The target was the addiction module antidote protein from Burkholderiaceae.

Target sequence: MNSTGQTYIDSLTAADREILSEGLCALLRERSVAYEIAAKVALAQGLAKPDVTDFGLPDILRLSRIL

Starting antibody Fv, numbered sequentially along each chain: VH: QVQLVQSGAEVKKPGASVKVSCKAFGYTFTDHDTHWVRQAPGQGLEWVGWIYPDVGRTNYAQKFQGRVTMTRDTSISTAYMELSRLRSDDTAVYYCARENYDLLAIDIWGQGTMVTVSS VL: DIQMTQSPSSVSASVGDRVTIACRASESVGILLNWYQQRPGKAPQLLIYAADNLQSGVPSRFSGSGSGTDFTLTINSLQPEDFATYYCQQISAGPFTFGGGTKLEIK

Computed backbone of the complex, before any changes:
């Protein structure tokens, strides 16, 4: 995280940061479901599971920590 | 080589405070959450909260809100947990632990710090 | 808060047995469910992340399955070093709650 990006996040109201945090939580759940479906389909076809990074799951977790 | 080393055991009276330290080795301390998890004797694991050392943001379990403070000193790669207004049911081993975002999991734990609260 | 319920709370089994441990979440956690092993007197160690992925260095006799609310940890061909307490943990929504643990005793 660069200091310029964190400065903008810190200037948001607490209420706005809470909305963004709730949005990231919702996105995490949605992308987790998408990953689950993709993994099941891949395994049923004899293919390797997709990487969790392909669904942005690690990035969503990391971003949620700065809000 | 990656490890977390915690401060030593503490014995406290009810009403006092305790501050446990957790020093990180072998990784970039500011790139990872540090979680705190406690375990009362003979009991299970209880999540206390996390701190993100880069910006110092914290998140605490509601049970500890108002009694716990998590801080860090990035210059020495060290996280701290302070628990105030101690009572006997705070007696537990307190662990610090690193979250690895690529695993979506806590992957490295400290050795634990026993905190005993007795009259 | 998402409640995590493990069952059974304890189990005794023999070396070579297959053991299954269940973990249920009070609401869906997707695949955001981890398993930890804690040997007596030691800190927990990560076994399985994201429901069914083995952590590096974990023997292949361990496996995880499930998604949503119902998860299972399976140990095939139980070994003496597997006696420990096993915990599930969700990381879908804070607080990141643990199950109550399952103590595995080896006869």
């Amino acid at each position: 995280m660069n200091s310029t990006g964190q400065t903008y996040i810190d200037s948001l109201t607490a209420a706005d940061r809470e909305i963004l945090s709730e949005g990231l939580c919702a996105l995490l759940r949605e992308r987790s479901v998408a990953y689950e479906i993709a993994a099941k389909v891949a395994l049923a076809q004899g293919l390797a599971k997709p990487d969790v990074t392909d669904f942005g799951l690690p990035d969503i977790l990391r971003l949620s920590r700065i809000l | 080589q990656v490890q977390l080393v915690q401060s030593g055991a503490e014995v406290k009276k009810p009403g006092a405070s305790v501050k446990v330290s957790c020093k990180a080795f072998g990784y970039t301390f500011t790139d990872h959450d540090t979680h705190w998890v406690r375990q009362a004797p003979g009991q299970g694991l209880e999540w206390v909260g996390w701190i993100y050392p880069d910006v110092g943001r914290t998140n605490y379990a509601q049970k500890f809100q108002g009694r716990v403070t998590m801080t860090r000193d990035t210059s020495i790669s060290t996280a701290y947990m302070e628990l105030s207004r101690l009572r006997s049911d705070d007696t537990a081993v307190y662990y610090c632990a690193r979250e690895n975002y690529d695993l979506l999991a806590i992957d490295i734990w400290g050795q634990g710090t026993m905190v005993t609260v007795s009259s | 808060d998402i409640q995590m319920t493990q069952s059974p709370s304890s189990v005794s089994a023999s070396v070579g047995d297959r053991v299954t441990i269940a973990c249920r979440a009070s609401e869906s956690v997707g695949i955001l469910l981890n398993w930890y092993q804690q040997r007596p007197g030691k800190a927990p160690q990560l076994l399985i992340y994201a429901a069914d992925n083995l952590q590096s260095g974990v023997p292949s006799r361990f496996s995880g399955s499930g998604s949503g609310t119902d998860f299972t940890l399976t140990i095939n061909s139980l070994q003496p070093e597997d006696f420990a307490t096993y915990y599930c943990q969700q990381i879908s929504a804070g607080p990141f709650t643990f199950g109550g643990g399952t103590k595995l005793e080896i006869k």

All structures and effects on binding were computed, not measured.

Round 1 put threonine in place of heavy Asp33, which lay against target Arg65 and formed a salt bridge with it. The change was expected to enhance affinity and entered the baseline. Threonine kept the packing without the charge. Heavy Glu99 already paired with that arginine, so a second acid may not have repaid the cost of shedding its water.

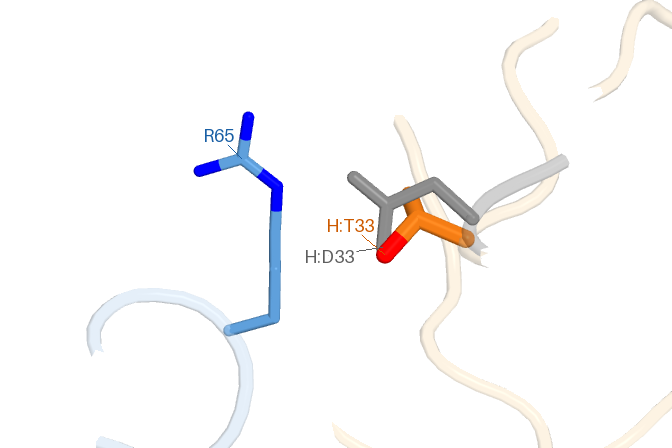
Threonine (orange) in place of heavy Asp33 (gray), with target Arg65 (blue). In every panel, a dashed line is a polar contact in that particular model; some don't hold up in repeat predictions, and the text doesn't count them.

Round 2 combined glycine in place of heavy Arg57 with alanine in place of heavy Glu99. The arginine had paired with target Asp10, near the like-charged Arg17, and hydrogen-bonded to the backbone of Ile66 and Leu67; the glutamate had paired with target Arg65. Predicted affinity fell sharply, and the baseline stood. No reliable pose emerged, plausibly because both salt bridges were removed together.

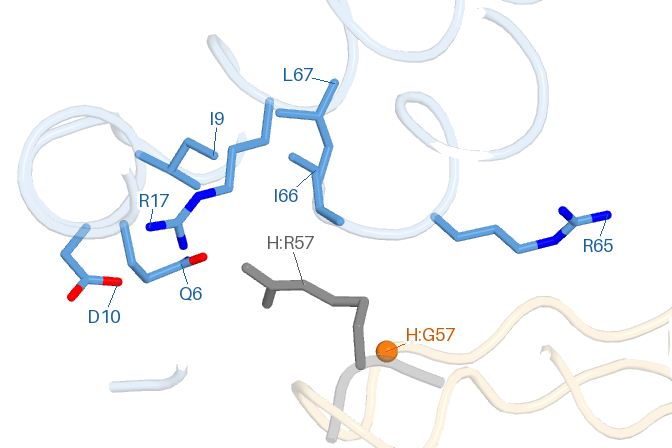
Glycine in place of heavy Arg57, with target Asp10, Arg17, Ile66 and Leu67.

Round 3 tested serine in place of heavy Tyr101, which covered target Pro58, Leu61, Arg62 and Arg65, and leucine in place of light Ile91, which grazed target Leu28 and Leu61. Affinity was expected to stay similar, and neither was kept. Serine touched only target Leu61, and leucine remained peripheral, suggesting that the broad aromatic contact was dispensable.

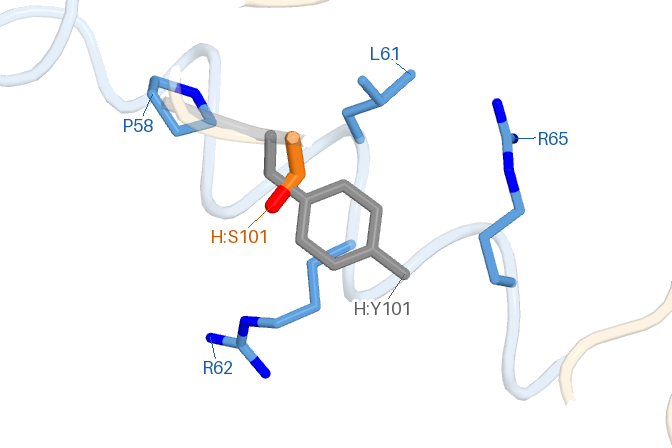
Serine in place of heavy Tyr101, with target Pro58, Leu61, Arg62 and Arg65.

Round 4 introduced methionine in place of heavy Glu99, the partner of target Arg65, and alanine in place of light Ile31, which rested on target Tyr35 and Glu36. The pair was expected to reduce affinity and was dropped. Methionine merely brushed target Leu61, while alanine kept a backbone hydrogen bond to target Ser32 but lost Glu36. Either the missing salt bridge or the thinner packing could have been responsible.

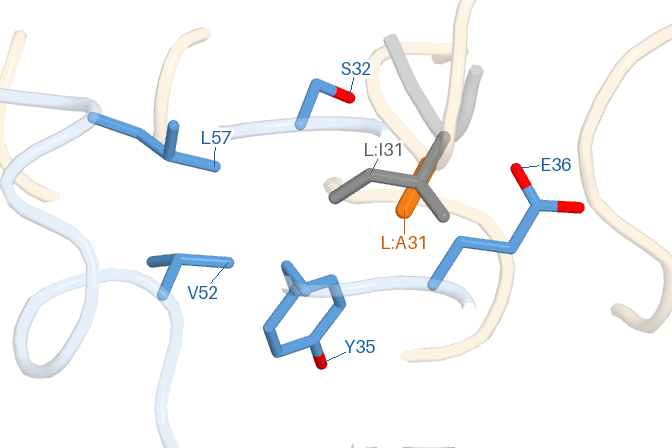
Alanine in place of light Ile31, with target Ser32, Tyr35 and Glu36.

Round 5 put tyrosine in place of heavy Thr33, which touched target Arg65, and lysine in place of heavy Arg57, which linked target Asp10 to the target's C-terminus. A large reduction in affinity was predicted, so the baseline held. The pose shifted, with tyrosine still against target Arg65 and lysine touching only Ile66. The ring's bulk may have displaced the antibody, or lysine may have failed to reproduce arginine's hydrogen bonds.

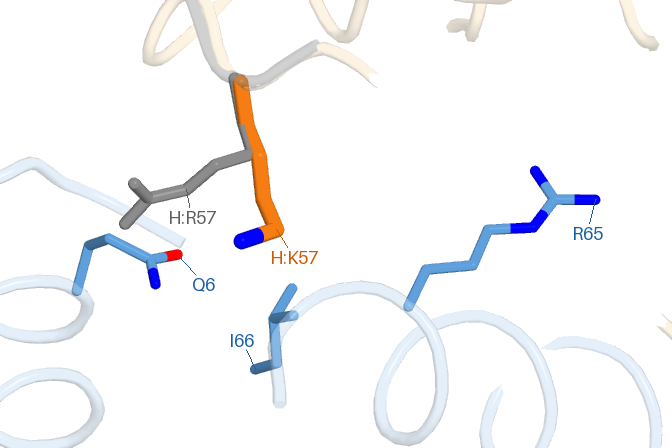
Lysine in place of heavy Arg57, with target Gln6, Arg65 and Ile66 and the old binder overlaid on the new pose.

Round 6 paired isoleucine in place of heavy Asp102, which skimmed target Val52 and Pro58, with tyrosine in place of light Ile31, which lay on target Tyr35 and Glu36. Expected to reduce affinity, the changes were set aside. Isoleucine packed against target Pro58 and tyrosine added packing on Ser32, while heavy Tyr101 lost target Arg65. These contacts did not clearly explain the decline.

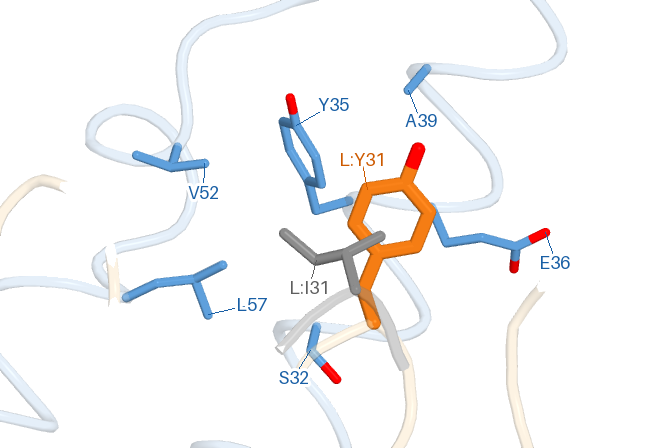
Tyrosine in place of light Ile31, with target Ser32, Tyr35 and Glu36.

Round 7 tried aspartate in place of heavy Tyr101, which spanned the target helix from Pro58 to Arg65, and threonine in place of light Gly30, which scarcely reached target Ser32 and Glu36. Together they were expected to enhance affinity, and both joined the baseline. Aspartate touched only target Pro58, the new threonine met target Arg29 and Val33, and heavy Thr33 gained a hydrogen bond to target Arg65. The added packing may have helped, as may an acid near the target's arginines.

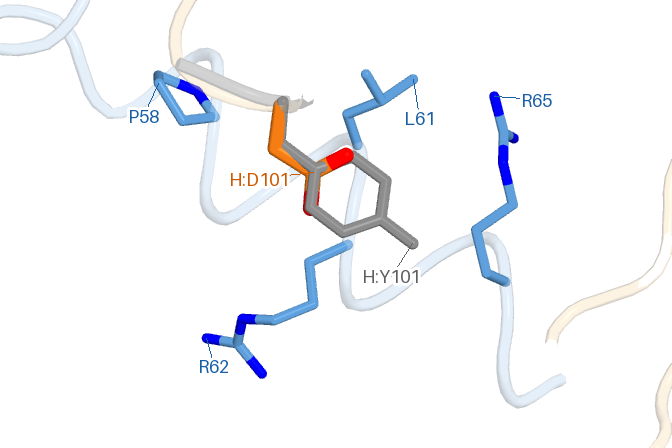
Aspartate in place of heavy Tyr101, with target Pro58, Leu61, Arg62 and Arg65.

Round 8 used glutamate in place of heavy Tyr52, which leaned on target Arg65 and Ile66, and tyrosine in place of light Leu32, which contacted target Leu28 and Ser32. This variant was expected to reduce affinity greatly and was discarded. The new tyrosine reached target Leu61 and hydrogen-bonded to Ser32, but heavy positions 52 and 33 both lost target Arg65. Disruption around that arginine probably outweighed the gains, though either change could have caused it.

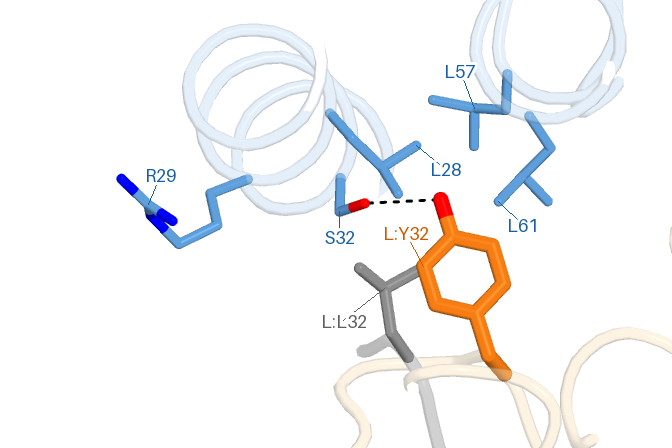
Tyrosine in place of light Leu32, with target Leu28, Ser32 and Leu61.

Round 9 examined tyrosine in place of heavy Arg57, which engaged target Asp10, Ile66 and Leu67. Predicted affinity declined, and arginine stayed. Tyrosine preserved the packing and hydrogen-bonded to target Asp10, but lacked the salt bridge and backbone bonds, which likely accounted for arginine's advantage.

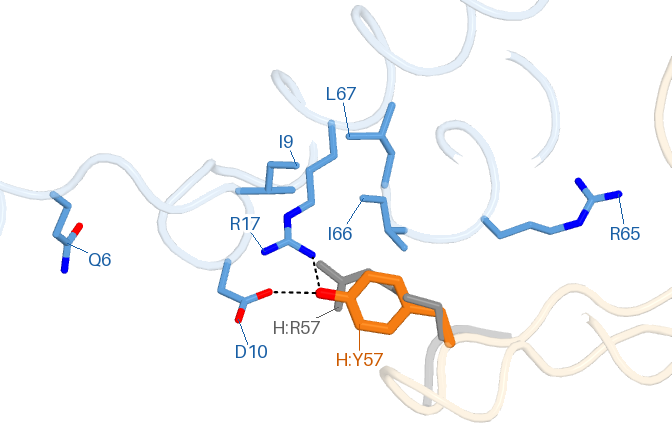
Tyrosine in place of heavy Arg57, with target Asp10, Arg17, Ile66 and Leu67.

Round 10 put asparagine in place of heavy Tyr52, which sat against target Arg65 and Ile66, and leucine in place of light Phe96, which grazed Arg65. Little difference in affinity was expected, and the baseline remained. Asparagine hydrogen-bonded to the backbone of target Arg65, perhaps offsetting the lost ring, while leucine stayed marginal.

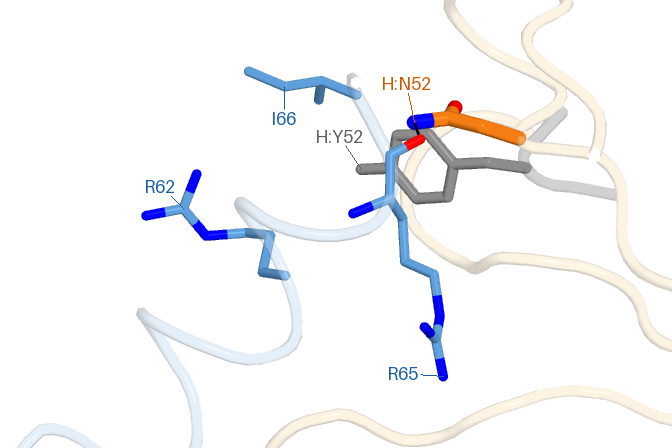
Asparagine in place of heavy Tyr52, with target Arg62, Arg65 and Ile66.

Round 11 combined tyrosine in place of heavy Asp101, which touched target Pro58, with phenylalanine in place of light Ser92, which brushed target Cys25 and Arg29. Predicted affinity hardly moved, and neither was retained. Tyrosine regained its broad contact and phenylalanine lay on target Arg29, but heavy Thr33 lost its hydrogen bond to target Arg65. Gains and losses may have cancelled.

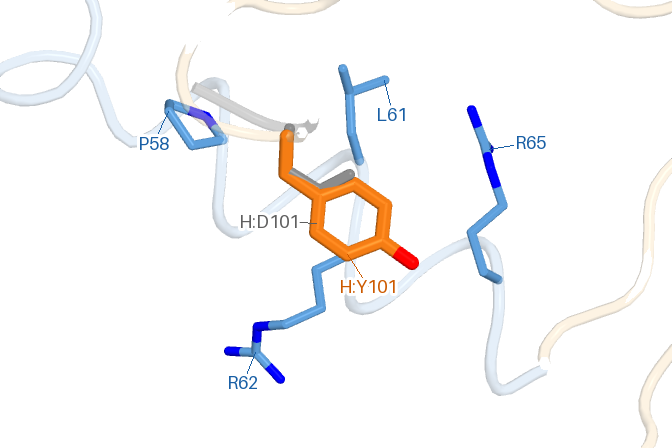
Tyrosine in place of heavy Asp101, with target Pro58, Leu61, Arg62 and Arg65.

Round 12 again put asparagine in place of heavy Tyr52, the ring on target Arg65 and Ile66, now with methionine in place of light Ser92, at the edge of target Cys25 and Arg29. The combination was expected to enhance affinity and became the baseline. Asparagine packed against target Arg65 and bonded to its backbone, while methionine lay along target Arg29. Comparison with round 10 suggested a contribution from methionine, although no variant isolated it.

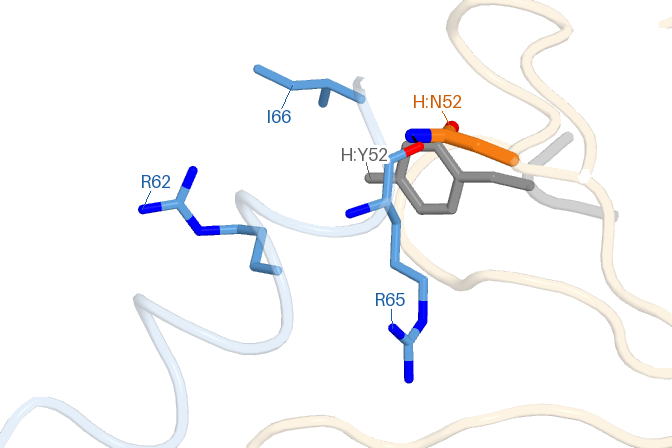
Asparagine in place of heavy Tyr52, beside target Arg62, Arg65 and Ile66.

Round 13 tested glutamate in place of heavy Asp101, which now contacted target Leu61. Affinity was expected to be essentially unchanged, so aspartate stayed. The longer acid touched target Arg62 instead, without forming a salt bridge, consistent with a tolerant position.

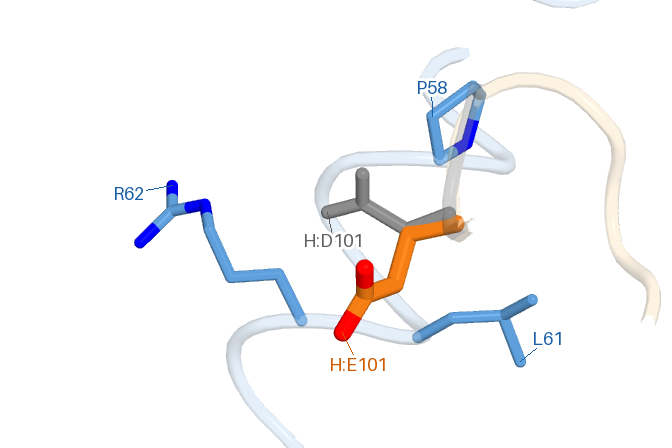
Glutamate in place of heavy Asp101, with target Pro58, Leu61 and Arg62.

Round 14 introduced serine in place of both heavy Val55, which touched target Gln6, and light Met92, which rested on target Arg29. The changes were expected to reduce affinity and were not adopted. Contact with target Gln6 survived, but target Arg29 lost both the methionine packing and a salt bridge with light Glu27. That loosening was a plausible cause, though losing valine may also have mattered.

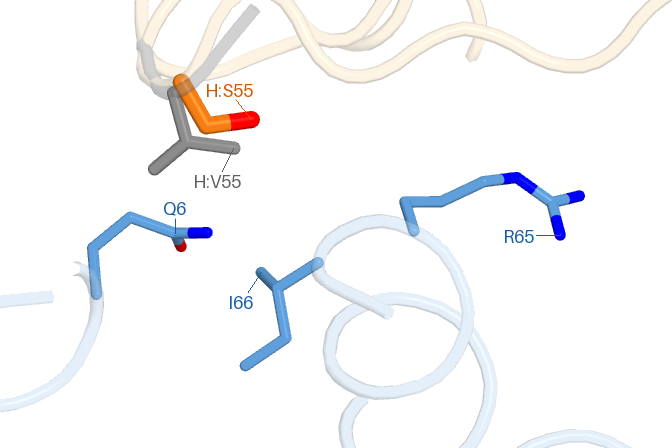
Serine in place of heavy Val55, with target Gln6, Arg65 and Ile66.

Round 15 put aspartate in place of heavy Glu99, the acid paired with target Arg65. No appreciable shift in affinity was predicted, and glutamate was retained. The salt bridge persisted, suggesting that charge mattered more than length.

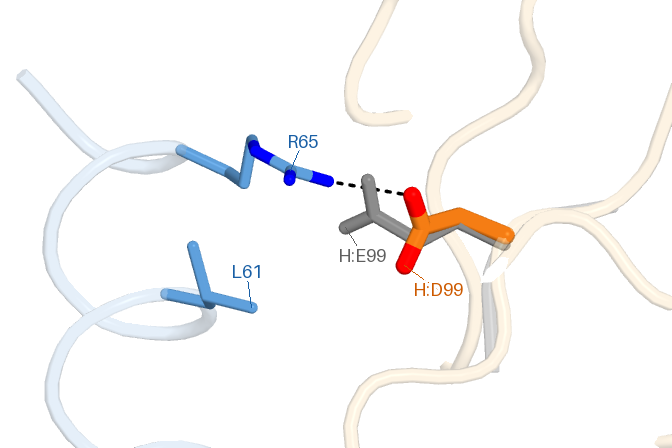
Aspartate in place of heavy Glu99, with target Leu61 and Arg65.

The best design was the round 12 baseline, carrying heavy Thr33, Asn52 and Asp101 with light Thr30 and Met92. Together these changes were expected to enhance affinity greatly over the start, and the interface was modelled with confidence.

Final sequence: VH: QVQLVQSGAEVKKPGASVKVSCKAFGYTFTDHTTHWVRQAPGQGLEWVGWINPDVGRTNYAQKFQGRVTMTRDTSISTAYMELSRLRSDDTAVYYCARENDDLLAIDIWGQGTMVTVSS VL: DIQMTQSPSSVSASVGDRVTIACRASESVTILLNWYQQRPGKAPQLLIYAADNLQSGVPSRFSGSGSGTDFTLTINSLQPEDFATYYCQQIMAGPFTFGGGTKLEIK

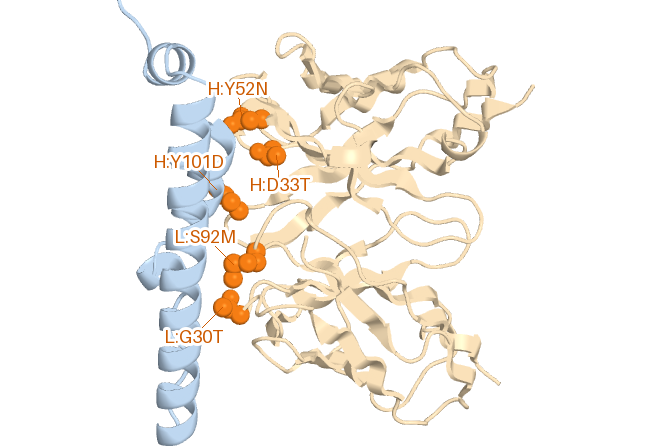
The final complex, with the target pale blue, the binder pale orange and side chains that differ from the start as orange spheres.

Overall, the predictions favored a heavy chain that enclosed the target's C-terminal end. This called for arginine at heavy 57, facing target Asp10 and the terminal backbone, and an acid at heavy 99, facing target Arg65, with heavy Thr33, Trp50 and Asn52 packed around that target residue. Heavy Leu104 covered the hydrophobic patch of target Val52, Leu57 and Pro58 but was never varied, whereas heavy 101 accepted several side chains. On the light chain, the favored designs had threonine at 30, methionine at 92 and aliphatic residues at 31 and 32, along the target helix from Leu28 to Glu36. The predictions disfavored replacing heavy Arg57. On the weaker evidence of paired changes, they also argued against a neutral residue at heavy 99, glutamate at heavy 52, and tyrosine at heavy 33, light 31 or light 32.